# Minibinder variants against a CENP-V/GFA domain-containing protein

The target is a CENP-V/GFA domain-containing protein from Gammaproteobacteria.

Target sequence: MLENKSYQGSCLCGQVSYQVDEPLKMFQYCHCSRCRKITGSGFAPNIFVPLEQFKWLTGEHLLGRYEVREAKYFATSFCQHCGSTMPWLTQTGQLYVLPVGTLDDEISLKPSQNIYCDEIPNWHQSFSELPKFAQGPKK

Starting binder: GMTPLEREEYELRMQLITTRRYIRRTKAWLREMRRLLREARRNGDDDSNVYMLEATIRVLEAGLRYNQQLERKVRRMIPEAAARRRAAQ

Predicted starting complex, target first:
Amino acid sequence: MLENKSYQGSCLCGQVSYQVDEPLKMFQYCHCSRCRKITGSGFAPNIFVPLEQFKWLTGEHLLGRYEVREAKYFATSFCQHCGSTMPWLTQTGQLYVLPVGTLDDEISLKPSQNIYCDEIPNWHQSFSELPKFAQGPKK
Amino acid sequence: GMTPLEREEYELRMQLITTRRYIRRTKAWLREMRRLLREARRNGDDDSNVYMLEATIRVLEAGLRYNQQLERKVRRMIPEAAARRRAAQ
């Protein structure tokens, strides 16, 4: 029997969990305002995966969903218990958008592009331009 | 039940059926997504909608290539598994 490598992810409270199977091919950072609002961040780290490579393991009944009226292929999904953004199925029914920060396993795929950079917020600063501390900052 | 060698062969044959089913479904969805993309471009649809259709097509194409390679691999393994089963009988 041939086996595919797979990865698991979960929400903050752990009640929602999912699995995604290789191959993972498309990872980008999206800076659009919609992605910033659903993450509360300067960007969303999204992997796009086909429906057949994705499945919910636990807690699918806890998911809430909001579809942005102005966008045909944009939505958000979240754990209704803890609020964590979770993978969401596009309105085509063929593509899951996976917020990479919800993965519990490490992946080898790296992001290949930044998109919608015209919408980068004025407070955005790259990691390399800021002091780095292994743990909390020194006083 | 099945012996371990019989189970191995059976699982490969089921995997071949499943993989071929995925290939057929993916080809059908690619046709539909390409149709939607052509329509979106013709109508001057918003850039983000066009991008999401393009991304969906790229993901489906990658999945198709992967499963076509898998189908070929499994197809080669089945006669080998059958030969192992026969040699053990």

All structures and outcomes here are computed predictions, and none has been measured.

## 1. Glutamate in place of Asn49

The binder's Asn49, on helix 2, hydrogen-bonds to the backbone of target Lys72 and rests against that residue and target Tyr73. Glutamate here makes for an essentially unchanged binder in the prediction, so the starting design remains the current lead. Glutamate keeps the packing but not the hydrogen bond, and binder Asp45 loses its salt bridge to target Lys72. Neither link appears essential.

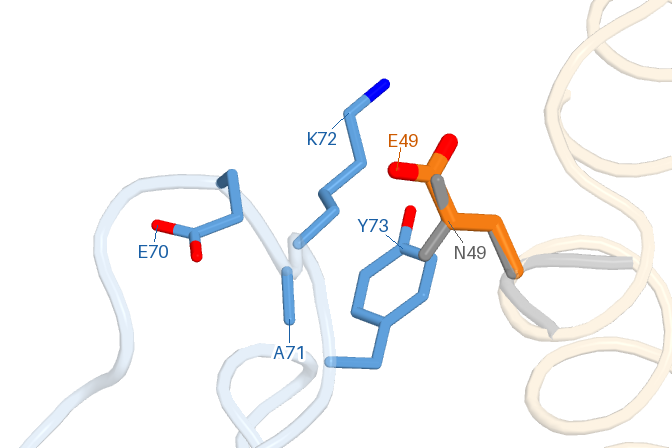
Glutamate (orange) in place of binder Asn49 (gray), with target Glu70, Ala71, Lys72 and Tyr73 in blue. Throughout, dashed lines are the polar contacts of just the one model drawn; the text counts only contacts that most of the models share.

## 2. Tryptophan in place of Glu11, tyrosine in place of Ala55

Binder Glu11, on helix 1, has no stable target contact, while Ala55, on helix 2, touches target Phe48. Introduce both swaps and what you get is a steep decline in predicted binding. Trp11 finds no partner. Tyr55 meets target Met26, Gln28 and Phe48, and binder Tyr51 shifts from Phe48 to Gln28. The new ring at 55 may crowd this patch, though neither swap is tested alone.

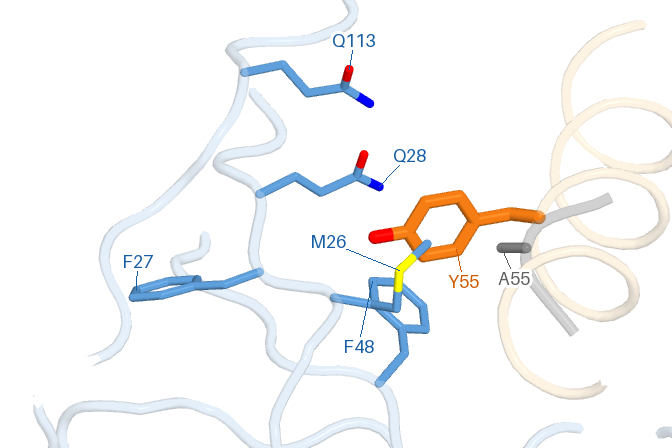
Tyrosine in place of binder Ala55, with target Met26, Gln28 and Phe48.

## 3. Phenylalanine in place of Asn49

This design puts an aromatic ring where binder Asn49 bonds to the backbone of target Lys72. The modelled interaction with the target suffers. Phe49 lies against target Lys72, Tyr73 and Thr92, while binder Met33 loses Thr92 and binder Leu53 loses Tyr73. Since glutamate gives up the same hydrogen bond harmlessly, the likelier cause is the ring displacing its neighbours.

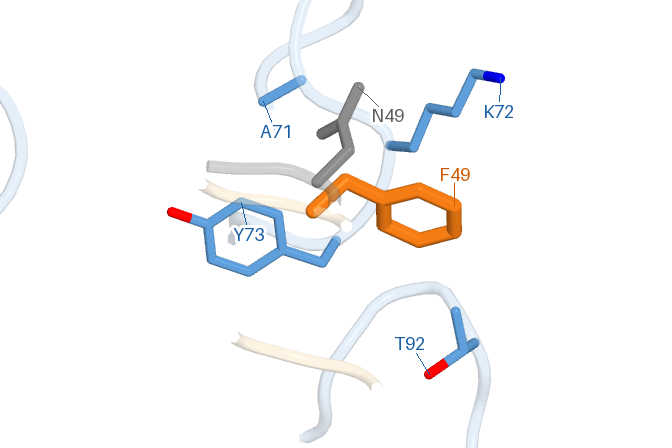
Phenylalanine in place of binder Asn49, with target Lys72, Tyr73 and Thr92.

## 4. Methionine in place of Val59, phenylalanine in place of Lys73

On helix 2, binder Val59 nestles among target Met26, Phe48, Val49, Pro50 and Leu95, and binder Lys73 grazes target Leu2. For this variant, we'd expect binding to be weaker than the current lead's. Met59 keeps the same partners, Phe73 has no lasting contact, and the salt bridge from binder Arg25 to target Glu52 disappears. The hydrophobic patch may suit compact valine better, but either swap could be responsible.

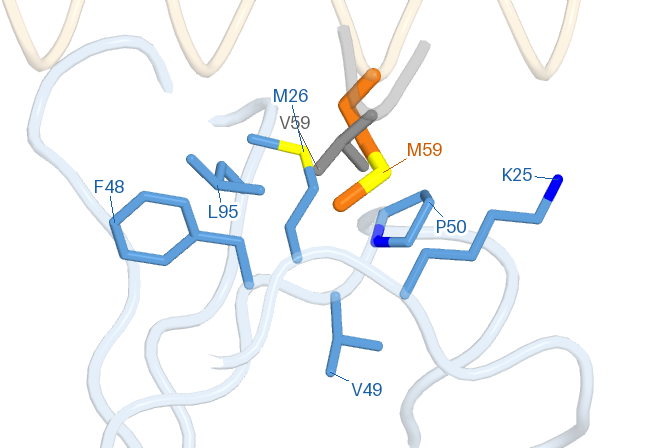
Methionine in place of binder Val59, with target Met26, Phe48, Val49, Pro50 and Leu95.

## 5. Lysine in place of Arg25

Binder Arg25, on helix 1, forms a salt bridge with target Glu52. In the lysine variant, predicted recognition of the target is intact, and the current lead stands. Lysine keeps the positive charge but makes no steady contact, which suggests that the bridge contributes little.

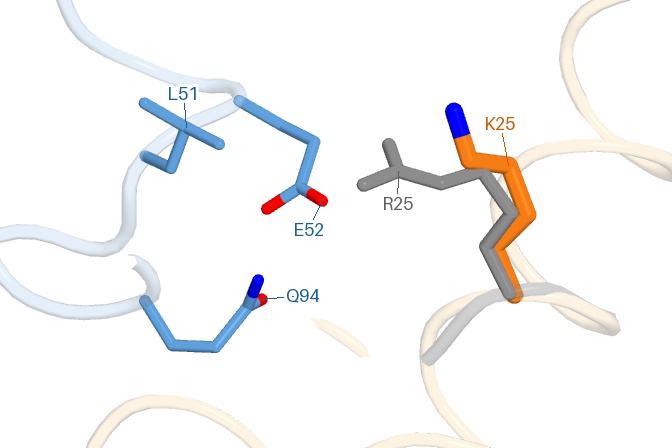
Lysine in place of binder Arg25, with target Leu51, Glu52 and Gln94.

## 6. Leucine in place of Asp47, glutamine in place of Arg58

On helix 2, binder Asp47 hydrogen-bonds to target Tyr116, and binder Arg58 leans on target Met26. Against the target, these swaps are predicted to make for a far worse binder. Leu47 still bonds to Tyr116, through backbone, and Gln58 still touches Met26, although binder Tyr66 loses its hydrogen bond to target Asn4. The contacts do not explain so large a drop.

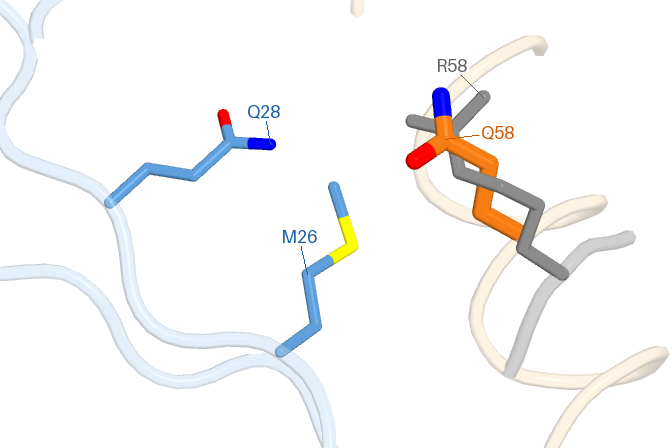
Glutamine in place of binder Arg58, with target Met26 and Gln28.

## 7. Leucine in place of Asn49, valine in place of Leu70

Binder Asn49 sits against target Lys72 and Tyr73, whereas binder Leu70, farther along helix 2, has no regular partner. Introduce this pair and predicted binding falls sharply. The binder cannot be placed reliably on the target, so there are no new contacts to interpret. A preference for polar residues at 49 would fit, but valine, which suits helices less well than leucine, could also contribute.

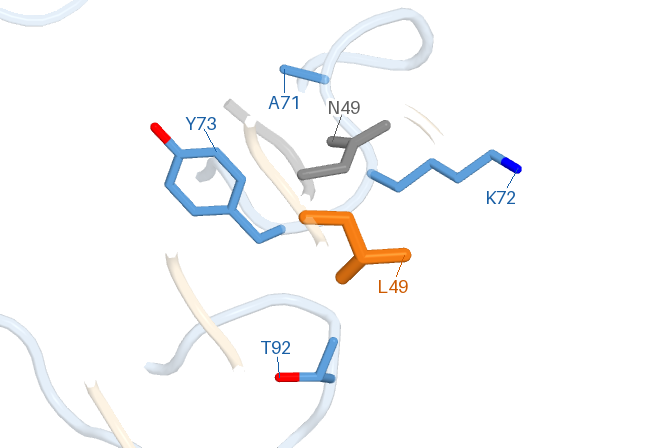
Leucine in place of binder Asn49, with target Ala71, Lys72, Tyr73 and Thr92.

## 8. Valine in place of Glu11, tryptophan in place of Met52

Binder Glu11 has no consistent contact, and Met52, on helix 2, lies against target Phe48 and Tyr73. The computed interaction between the target and this variant suffers. Trp52 keeps both partners and adds target Phe74, Trp88, Leu95 and Val97, while binder Val11 reaches target Met1. More contact need not mean a better fit: the indole may be too bulky, though its effect is not isolated.

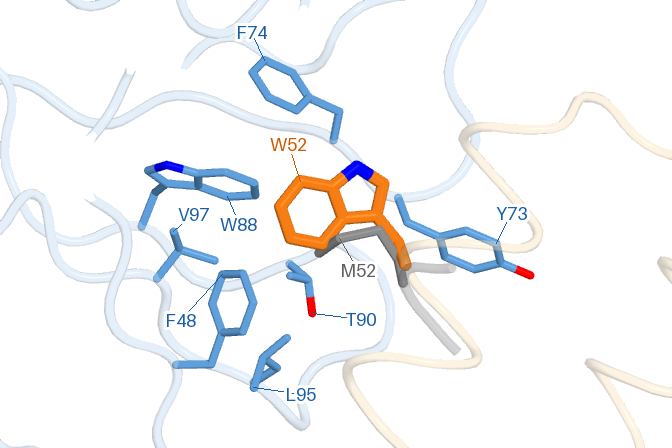
Tryptophan in place of binder Met52, with target Phe48, Tyr73, Phe74, Trp88, Leu95 and Val97.

## 9. Asparagine in place of Trp29, leucine in place of Ala55

Binder Trp29, on helix 1, rests on target Gln94, and binder Ala55 touches target Phe48. For this variant, we'd expect binding to be stronger than the current lead's, and both swaps are carried forward. Asn29 hydrogen-bonds to Gln94, Leu55 spans target Met26 and Phe48, and binder Tyr51 moves from Phe48 to target Gln28. Leucine plausibly fills a hydrophobic space too tight for tyrosine, but the gain could equally come from the amide pairing at 29.

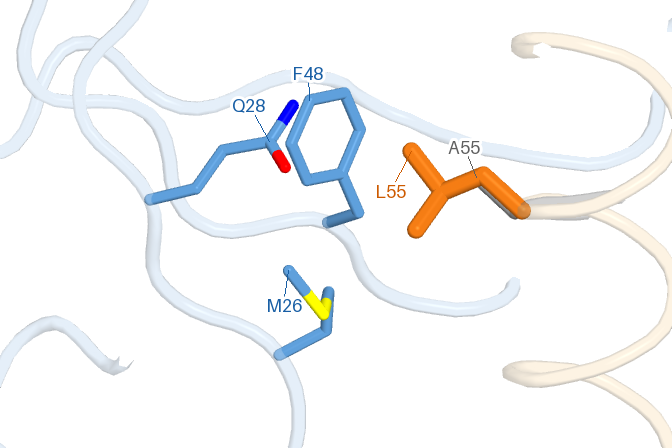
Leucine in place of binder Ala55, with target Met26, Gln28 and Phe48.

## 10. Tryptophan in place of Gln15

In the current lead, Gln15 on helix 1 hydrogen-bonds to the backbone of target Leu2. With tryptophan there, modelled recognition is about the same, and the swap is not kept. Trp15 settles against Leu2 as binder Met77 loses touch with it, so one contact may simply replace another.

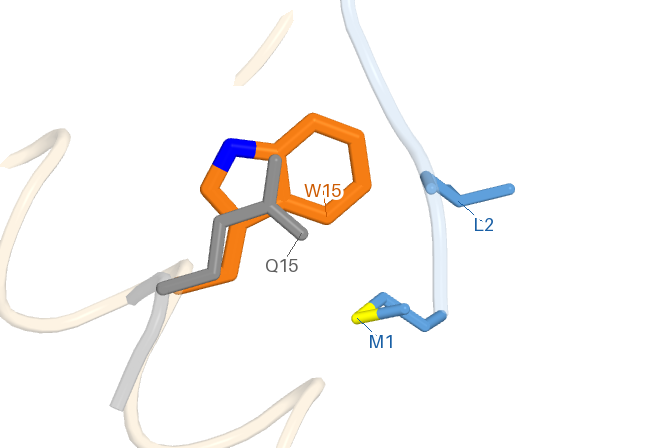
Tryptophan in place of binder Gln15, with target Met1 and Leu2.

## 11. Glycine in place of Leu70

Binder Leu70 touches target Leu2 in the current lead. Glycine makes for a binder of much the same predicted strength, so leucine stays. Gly70 only brushes Leu2, suggesting that packing at the target's N-terminus matters little.

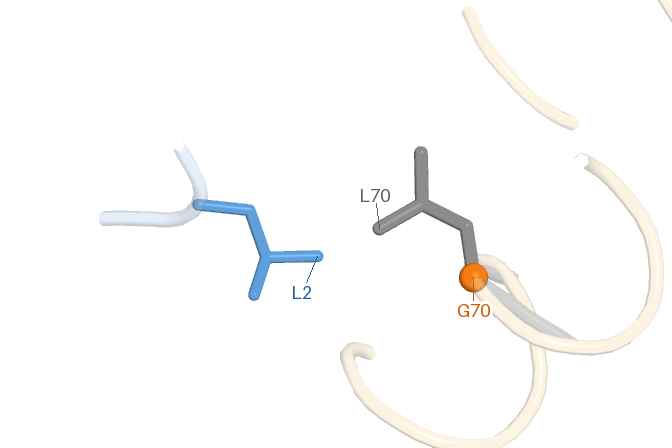
Glycine in place of binder Leu70, with target Leu2.

## 12. Glutamate in place of Gln15, aspartate in place of Leu53

Binder Gln15 bonds to the backbone of target Leu2, and binder Leu53, on helix 2, lies against target Tyr73. Introduce both acids and what you get is a decline in expected binding. Glu15 still touches Leu2. Asp53 forms a salt bridge with target Lys72 and hydrogen-bonds to Tyr73, but binder Asn29 and Asn49 lose their bonds to target Gln94 and Lys72, respectively. Polar links may be a poor substitute for leucine against an aromatic ring, although Glu15 could share the blame.

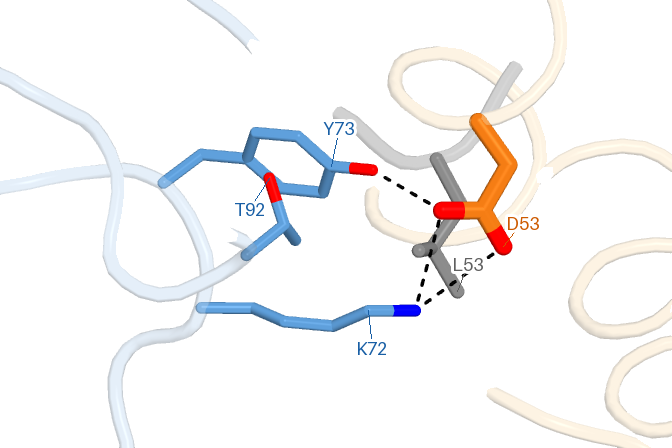
Aspartate in place of binder Leu53, with target Lys72, Tyr73 and Thr92.

## 13. Tryptophan in place of Gly63

Binder Gly63, on helix 2, has no persistent contact with the target. The predicted interaction benefits from tryptophan, and this design becomes the current lead. Trp63 covers target Pro50, Glu52 and Gln53 and hydrogen-bonds to Glu52, while binder Val59 draws away from target Phe48 and Val49. The gain probably comes from the broad indole burying surface that glycine cannot reach; removing glycine may also steady the helix.

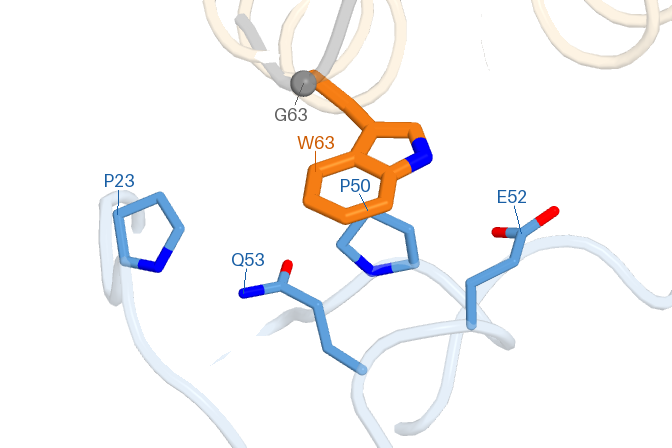
Tryptophan in place of binder Gly63, with target Pro23, Pro50, Glu52 and Gln53.

## 14. Lysine in place of Ser48

Binder Ser48, early in helix 2, hydrogen-bonds to target Arg34 and has a backbone hydrogen bond with target Tyr116. For the lysine variant, we'd expect binding on par with the current lead's, so serine stays. Lys48 gives up Arg34, touches target Cys32 and Tyr116, and forms a salt bridge with target Glu119. The gains and losses seem to cancel.

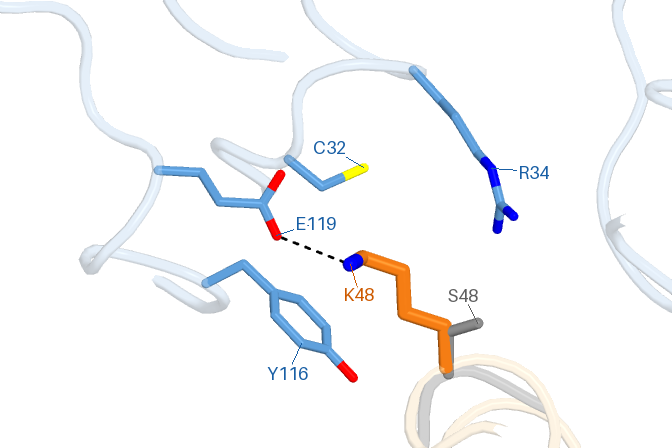
Lysine in place of binder Ser48, with target Cys32, Arg34, Tyr116 and Glu119.

## 15. Aspartate in place of Asn49, isoleucine in place of Leu55

Binder Asn49 engages target Lys72 and Tyr73, and binder Leu55 spans target Met26 and Phe48. In this variant, computed recognition of the target is intact, and the current lead is retained. Both new residues keep their predecessors' contacts, including the bond to the Lys72 backbone, probably because each is close in size to the one it replaces.

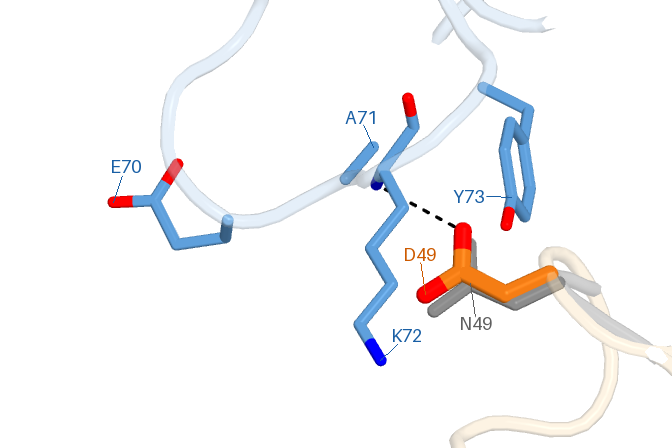
Aspartate in place of binder Asn49, with target Glu70, Ala71, Lys72 and Tyr73.

## 16. Aspartate in place of Asn49

Here only binder Asn49 changes, at its site beside target Lys72 and Tyr73. Aspartate alone makes for an effectively unchanged binder in the prediction and is not carried forward. The backbone hydrogen bond and packing persist. Together with the glutamate design, this suggests that the position accepts a negative charge without profiting from it.

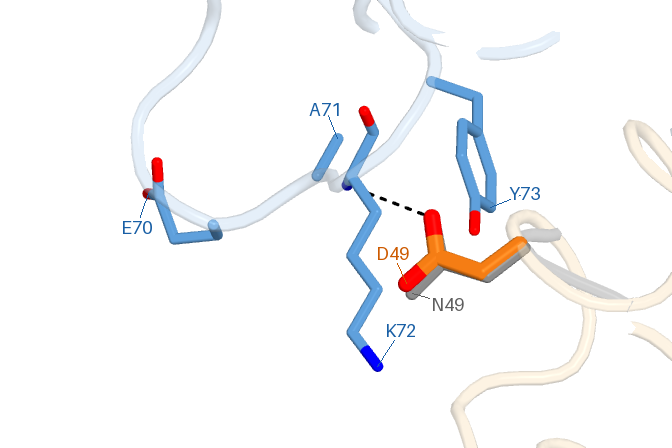
Aspartate in place of binder Asn49, beside target Glu70 through Tyr73.

## 17. Threonine in place of Met33, alanine in place of Thr56

Binder Met33, on helix 1, touches target Thr92 and Gln94, and binder Thr56, on helix 2, touches target Gln94 and Leu95. Introduce these smaller residues and what you get is no real shift in predicted binding, so neither is kept. Thr33 hydrogen-bonds to Gln94 as binder Asn29 lets go of that bond, Ala56 retains Leu95, and binder Val59 regains target Phe48 and Val49. These adjustments may offset the lost packing.

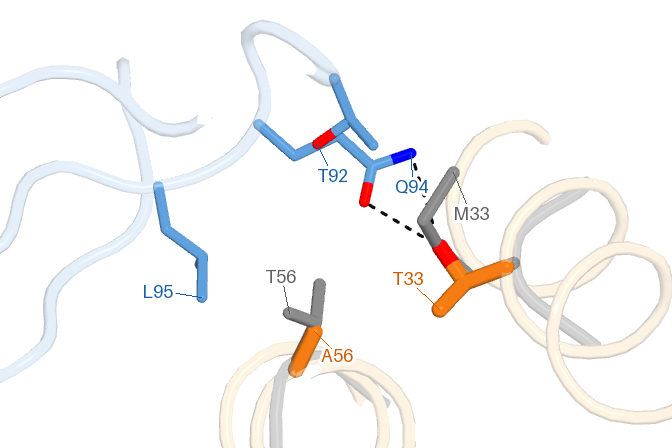
Alanine in place of binder Thr56 and threonine in place of binder Met33, with target Thr92, Gln94 and Leu95.

## The best design and what the predictions favor

Design 13 is the best overall, with a confidently modelled interface and far better predicted binding than the start. It carries asparagine in place of Trp29, leucine in place of Ala55 and tryptophan in place of Gly63.

Final binder: GMTPLEREEYELRMQLITTRRYIRRTKANLREMRRLLREARRNGDDDSNVYMLELTIRVLEAWLRYNQQLERKVRRMIPEAAARRRAAQ

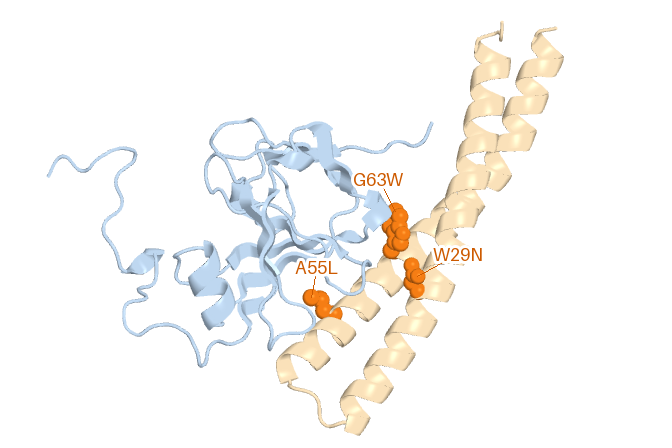
The whole final complex, with the target in pale blue, the binder in pale orange and the side chains that differ from the start as orange spheres.

The predictions favor a binder whose helix 2 presents medium-sized hydrophobic side chains: Met52 and Leu53 against target Tyr73, leucine or isoleucine at 55 against target Met26 and Phe48, and Val59 against target Met26, Pro50 and Leu95. A large ring is favored at binder position 63, where tryptophan over target Pro50, Glu52 and Gln53 is the only swap shown to help by itself.

Around this core, binder position 49 does best with a polar residue such as asparagine, aspartate or glutamate. Asparagine at 29 suits target Gln94, though its benefit is seen only together with binder Leu55. Binder positions 15, 25, 33, 48, 56 and 70 each tolerate at least one substitution.

The predictions argue against phenylalanine at binder position 49. Less certainly, because the evidence comes from paired swaps, they also disfavor leucine there, bulky aromatics at 52 or 55, aspartate at 53, methionine at 59, and leucine at 47 combined with glutamine at 58.